# A helical minibinder against a knottin-like protein

The target is a knottin scorpion toxin-like domain-containing protein from Triticinae, the wheat group; the sequence shown may be just one domain of it. Its binding site is a largely hydrophobic surface of loops, bordered by helix and strand.

Target sequence: MEGKTILLCLMVLVLLGHSTHARNCHTERAYSSPFVCLGKPCHTKCVKKWGKLFNHSSCKVRGFFKVSCECVVCDL

Starting minibinder, 85 residues: HNYKNLSDKEVIKLLTAIAGAMFGKIIAIDIAAERLGGKLSKEEVKREKKKVVELYLPELIEIARQIGEPQQIEIIRYKADKMIN

Structure prediction before any mutation:
């Protein structure tokens, strides 16, 4: 019983630890423009705003005259 | 022209101005065609819009090429094609 109990506790701790290592990410809009979103300036803006939480950036078309710089931000 | 020495802010402003002029003229063609009440064929309207794109798109392509942002031109080209067709 003591050996099985220790093993179960270790398995539960591993499972709980495993779930806390999963990163959660979401998208934040840094700015929008009617025609222009450049990859390098968008990246720079996202890194400056989000620091260590920054994962990657992209320019996305969100309407006919709306292009958005979007930052993917993840927890540590 | 040499666009590589422009700041990011200057490049964005320049591209926005040129793209804005291009799309503004395409919209003006649609407005003029509507006011003429169908006297211009769909093909004539398309031809006039293509002339506007040919006037502006080469400079947009060259700017994007020089600054290493070719994906920006694909966005503009796609939108221009949608307004023509």
């Amino acid at each position: 019983m003591e050996g099985k109990t220790i093993l179960l506790c270790l398995m539960v701790l591993v499972l709980l630890g495993h779930s806390t290592h999963a990163r959660n990410c979401h998208t934040e809009r840094a700015y929008s423009s009617p025609f222009v979103c450049l990859g390098k300036p968008c990246h720079t803006k996202c890194v400056k705003k989000w620091g260590k939480l920054f994962n990657h950036s992209s320019c996305k078309v969100r309407g006919f005259f709306k292009v958005s710089c979007e930052c993917v931000v993840c927890d540590l | 022209h040499n666009y590589k020495n422009l700041s990011d802010k200057e490049v964005i402003k320049l591209l926005t101005a040129i793209a804005g002029a291009m799309f503004g003229k395409i919209i003006a063609i649609d407005i003029a065609a509507e006011r003429l009440g169908g006297k211009l064929s769909k093909e004539e309207v398309k031809r006039e819009k293509k002339k506007v794109v040919e006037l502006y798109l080469p400079e947009l392509i060259e700017i994007a090429r020089q600054i290493g942002e070719p994906q920006q031109i694909e966005i503009i080209r796609y939108k221009a094609d949608k307004m023509i067709n």

On the target, the loop from P34 to L38 leads into the helical residues G39, K40 and P41. A second loop presents F64 and F65, flanked by strand residues C59, V61 and V67.

All structures here are computed, and every change in binding is a prediction rather than a measurement. Each trial makes one swap in the parent, the best binder so far, and is compared with it.

## Around the target's V36 and L38

The first trial, Q72V in helix 3, leaves predicted binding about the same. The binder's glutamine hydrogen-bonds to the backbone of target F35 and C37 and rests against V36 and L38. Valine retains the packing without the bonds, and the contacts do not explain why that loss costs so little. The parent stays.

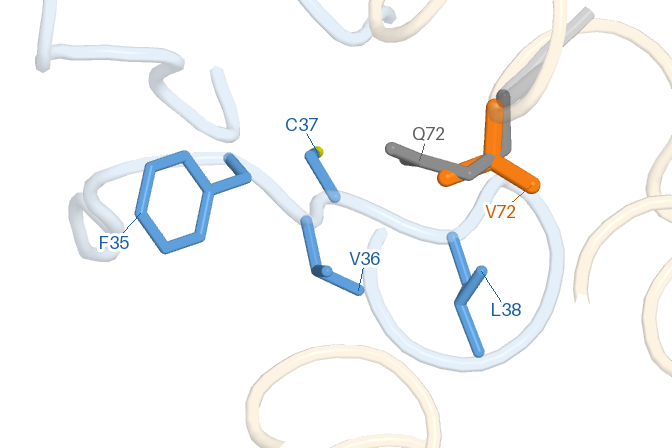
Q72V beside target F35, V36, C37 and L38, with the old side chain in gray, the new one in orange and target residues in blue. These views use one predicted model apiece and draw its polar contacts as dashes; the text follows the consensus of the predictions, so the two can differ.

With I76F, also in helix 3, the design is predicted to bind far better. Isoleucine only grazes target F35, whereas phenylalanine settles against target V36, although binder K79 loses its packing on target F64. The larger ring probably reaches hydrophobic surface that isoleucine leaves uncovered. This variant becomes the parent.

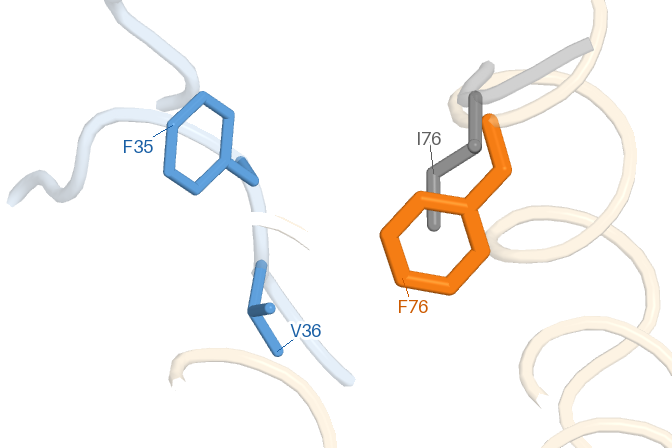
I76F with target F35 and V36.

I12V, in helix 1, makes no appreciable difference to predicted binding and is not kept. Either side chain lies against target V36 and L38. Binder V11 takes up contact with target L38 as binder L15 gives it up, suggesting that this patch can adjust to a slightly smaller residue.

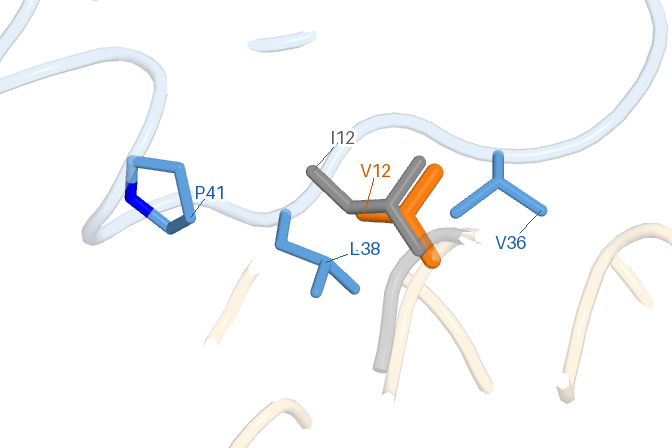
I12V with target V36, L38 and P41.

Back in helix 3, Q72I is predicted to bind far worse. Isoleucine keeps contact with target L38 but loses V36 and the hydrogen bonds to the F35 and C37 backbone. Binder I75 and F76 also part from target V67 and V36, respectively. Since valine is tolerated, the missing bonds are unlikely to be the whole cause. Side-chain shape may matter, as may the F76 now in the parent.

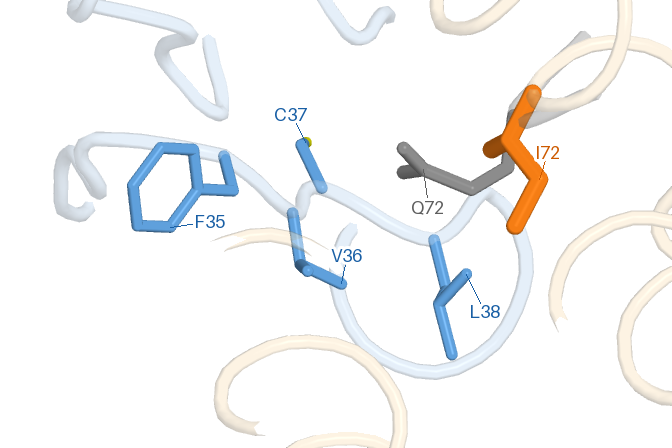
Q72I with target F35, V36, C37 and L38.

The helix 1 swap T16A is expected to bind about as well as the parent, which is retained. Threonine merely skims target F35 and V36, and alanine skims V36 alone, so there seems to be little interaction to lose.

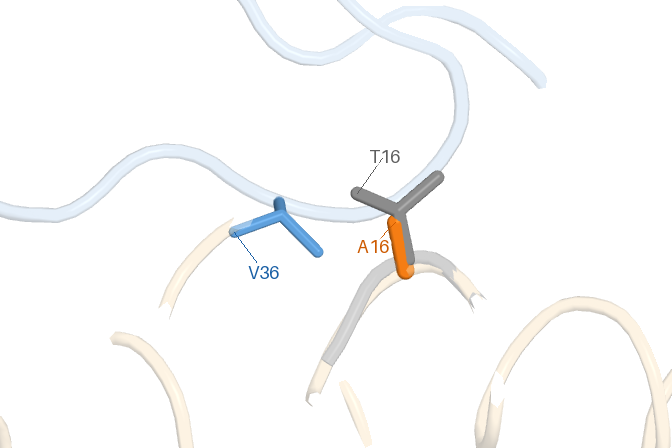
T16A next to target V36.

L15D, one residue earlier, is predicted to bind far worse. The parent's leucine covers target V36 and L38, while the variant cannot be placed reliably on the target. A likely cause is the cost of stripping water from a charged carboxylate against nonpolar side chains.

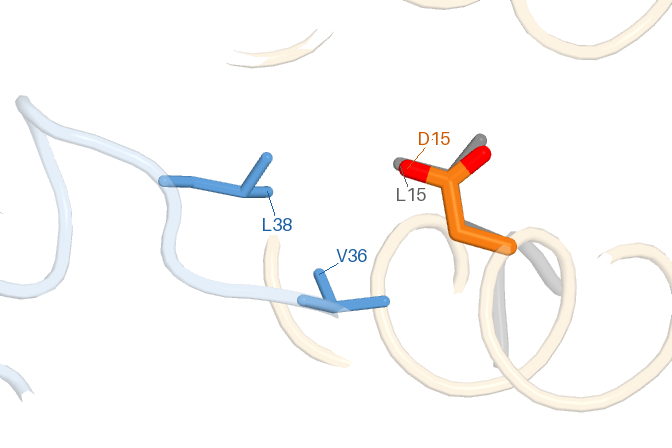
L15D with target V36 and L38.

For Q72F in helix 3, the prediction is far worse binding. No dependable bound structure emerges, so the new contacts are unknown. A rigid ring may be too bulky for the space where glutamine meets the backbone of target F35 and C37, and it cannot replace those hydrogen bonds.

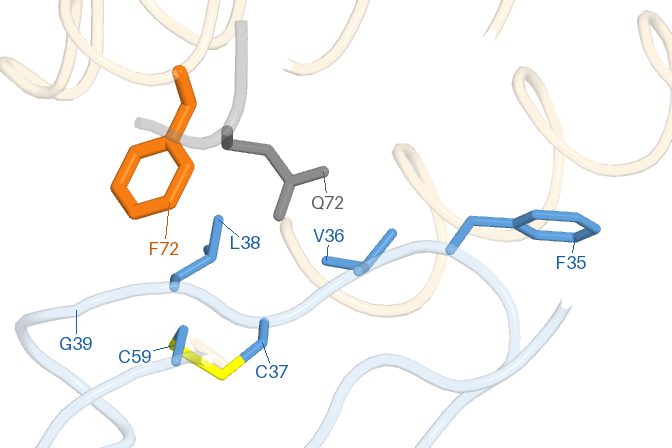
Q72F laid onto the parent's pose, with target F35, V36, C37, L38, G39 and C59.

V11L, in helix 1, is predicted to bind far worse. Valine makes only glancing contact with target L38, and the leucine variant's position on the target is uncertain. Crowding is possible, but the parent's contacts do not account for so large an effect.

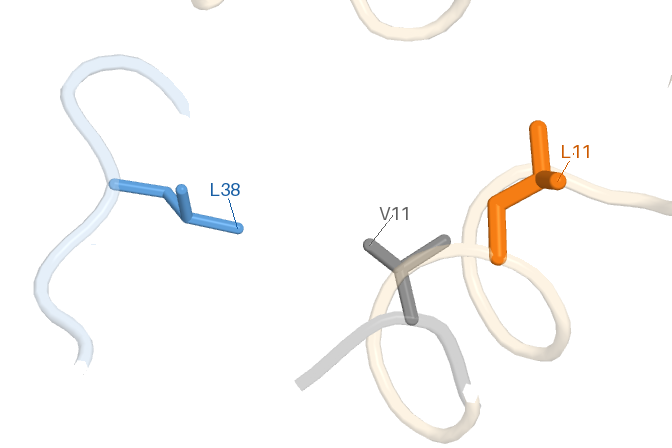
V11L next to target L38.

## From the target's F35 to its helix

Swapping in leucine further along helix 1, A19L, gives far worse predicted binding. Alanine sits snugly on target F35, while leucine only brushes F35 and V36. Binder Q72 loses its bond to target F35 and its packing on V36, and binder I75 leaves target V67. The added bulk appears to prop the binder away from the loop.

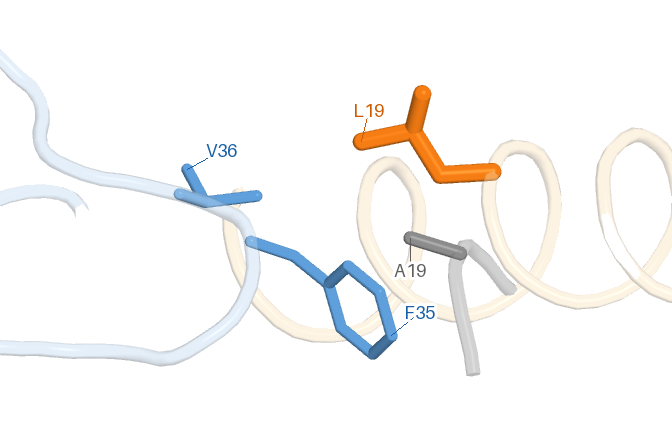
A19L with target F35 and V36.

F23Y, a turn further on, is predicted to bind worse. Either ring lies against target F35, and binder T16 gains contact with that residue, so the contacts offer no clear explanation. The added hydroxyl may be poorly suited to these nonpolar surroundings.

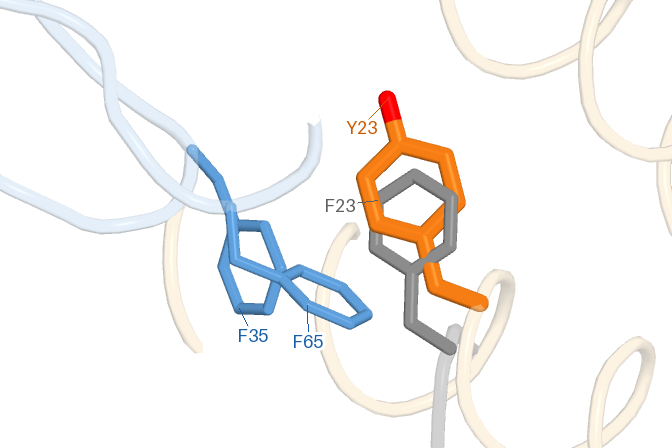
F23Y with target F35 and F65.

In the loop between binder helices 2 and 3, E69R is predicted to bind far worse. Glutamate leans on target L38 and hydrogen-bonds to the backbone of G39 and K40; the arginine variant yields no trustworthy arrangement. A carboxylate suits the free backbone NH groups at the start of a helix, and the longer, positive arginine presumably cannot fill that role. The parent still carries only I76F.

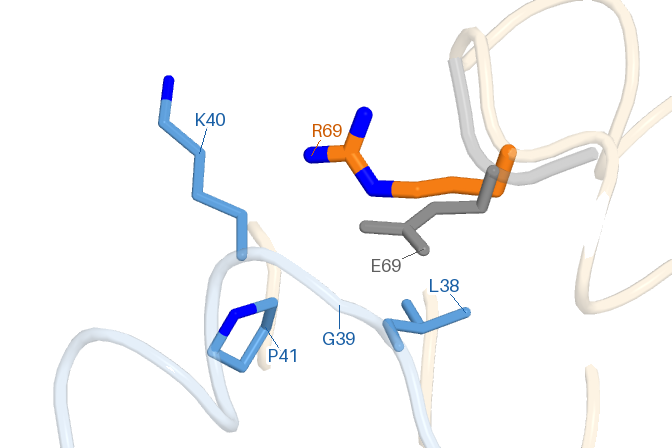
E69R with target L38, G39, K40 and P41.

## The target's F65 loop

K79M, in helix 3, is predicted to bind better and is carried forward. Lysine hydrogen-bonds to the backbone of target G63 and F64, whereas methionine nestles against target F35 and F65. Binder F23 also gains target F65, though binder L15 loses target L38 and binder F76 loses target V36. A flexible, nonpolar chain among aromatic rings plausibly offers more than a charged group that must shed water to form its bonds.

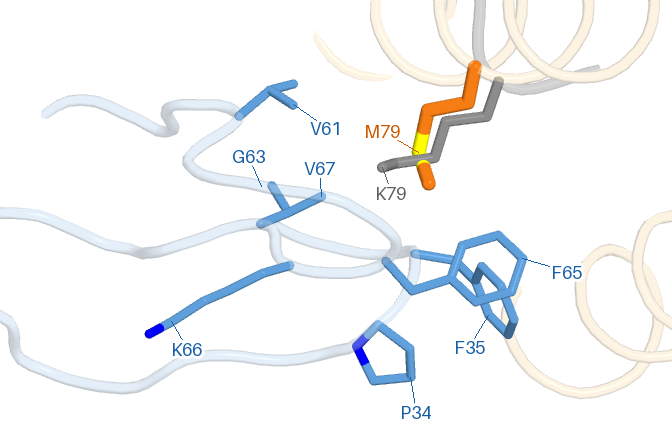
K79M with target P34, F35, V61, G63, F65, K66 and V67.

Predicted binding is essentially unchanged by I27L in helix 1, and the swap is not adopted. Each isomer touches target F65, which suggests that nonpolar character matters more here than the position of the branch.

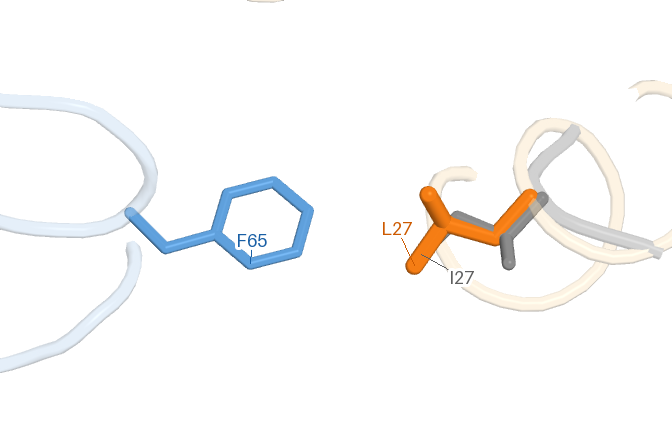
I27L next to target F65.

## Helix 3 against the target's C59 and F35

The Q71N variant, altered early in helix 3, is predicted to bind better and becomes the parent. Asparagine hydrogen-bonds to the backbone of target C59, just as glutamine does, and binder F76 regains target V36. The shorter amide may give up less freedom in making the bond, or may seat the helix more favorably.

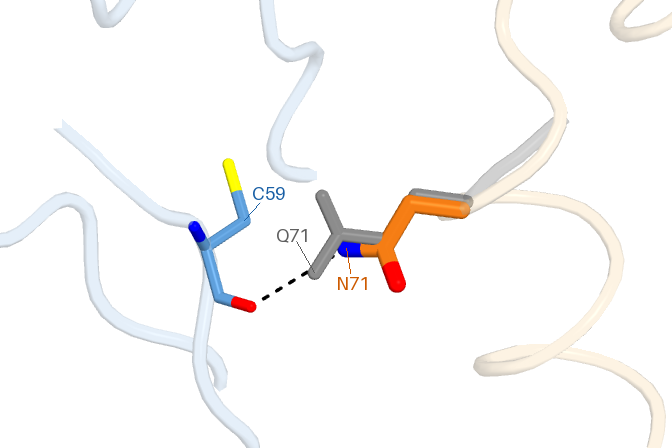
Q71N next to target C59.

F76L, further along that helix, is predicted to bind worse. Phenylalanine in this parent spans target F35 and V36, but leucine hardly reaches F35. Binder N71 loses its bond to target C59. New contacts, from binder T16 to target F35 and binder M79 to target V61, apparently fail to compensate.

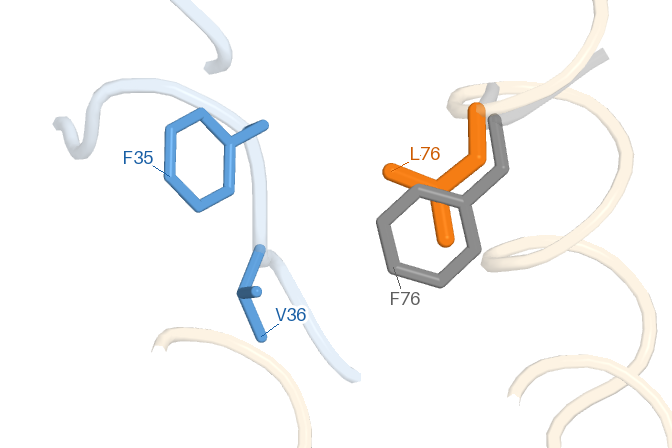
F76L with target F35 and V36.

At the same position, F76N leads to worse predicted binding. Asparagine makes only marginal contact with target F35, binder N71 loses its bond to target C59, and binder M79 leaves target F65. Isoleucine, leucine and asparagine all fall short of phenylalanine, pointing to a need for the ring's reach and broad face.

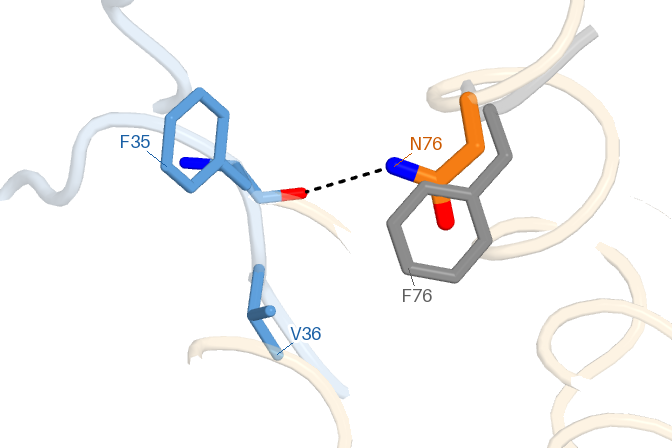
F76N with target F35 and V36.

## The whole interface

The best design of the series is I76F+K79M+Q71N. It is predicted to bind far better than the start, and its interface is modelled with confidence.

Final sequence: HNYKNLSDKEVIKLLTAIAGAMFGKIIAIDIAAERLGGKLSKEEVKREKKKVVELYLPELIEIARQIGEPNQIEIFRYMADKMIN

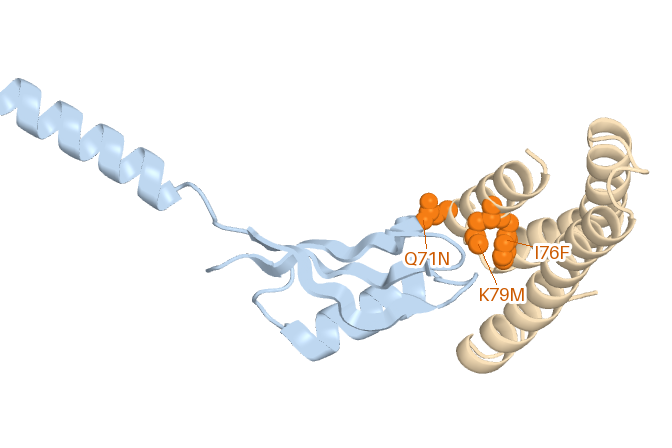
The whole final complex, with the target in pale blue, the binder in pale orange and the side chains of I76F+K79M+Q71N as orange spheres.

The predictions favor a binder that covers the target's hydrophobic loops with closely fitting nonpolar side chains. On helix 3, that means an aromatic F76 against target F35 and V36, and a flexible M79 against target F35 and F65. On helix 1, it means a nonpolar L15, a small A19 and phenylalanine at 23. Binder positions 12, 16 and 27 tolerate the modest swaps tried.

The favored polar residues address the target's backbone: an acidic binder E69 at the start of the target helix, and the short amide of binder N71 at target C59. Glutamine is the safest choice at binder position 72, although valine matches it in the starting design.

The predictions argue against negative charge at binder position 15, positive charge at 69, extra bulk at 11 or 19, a hydroxyl at 23, isoleucine or phenylalanine at 72, and smaller side chains at 76.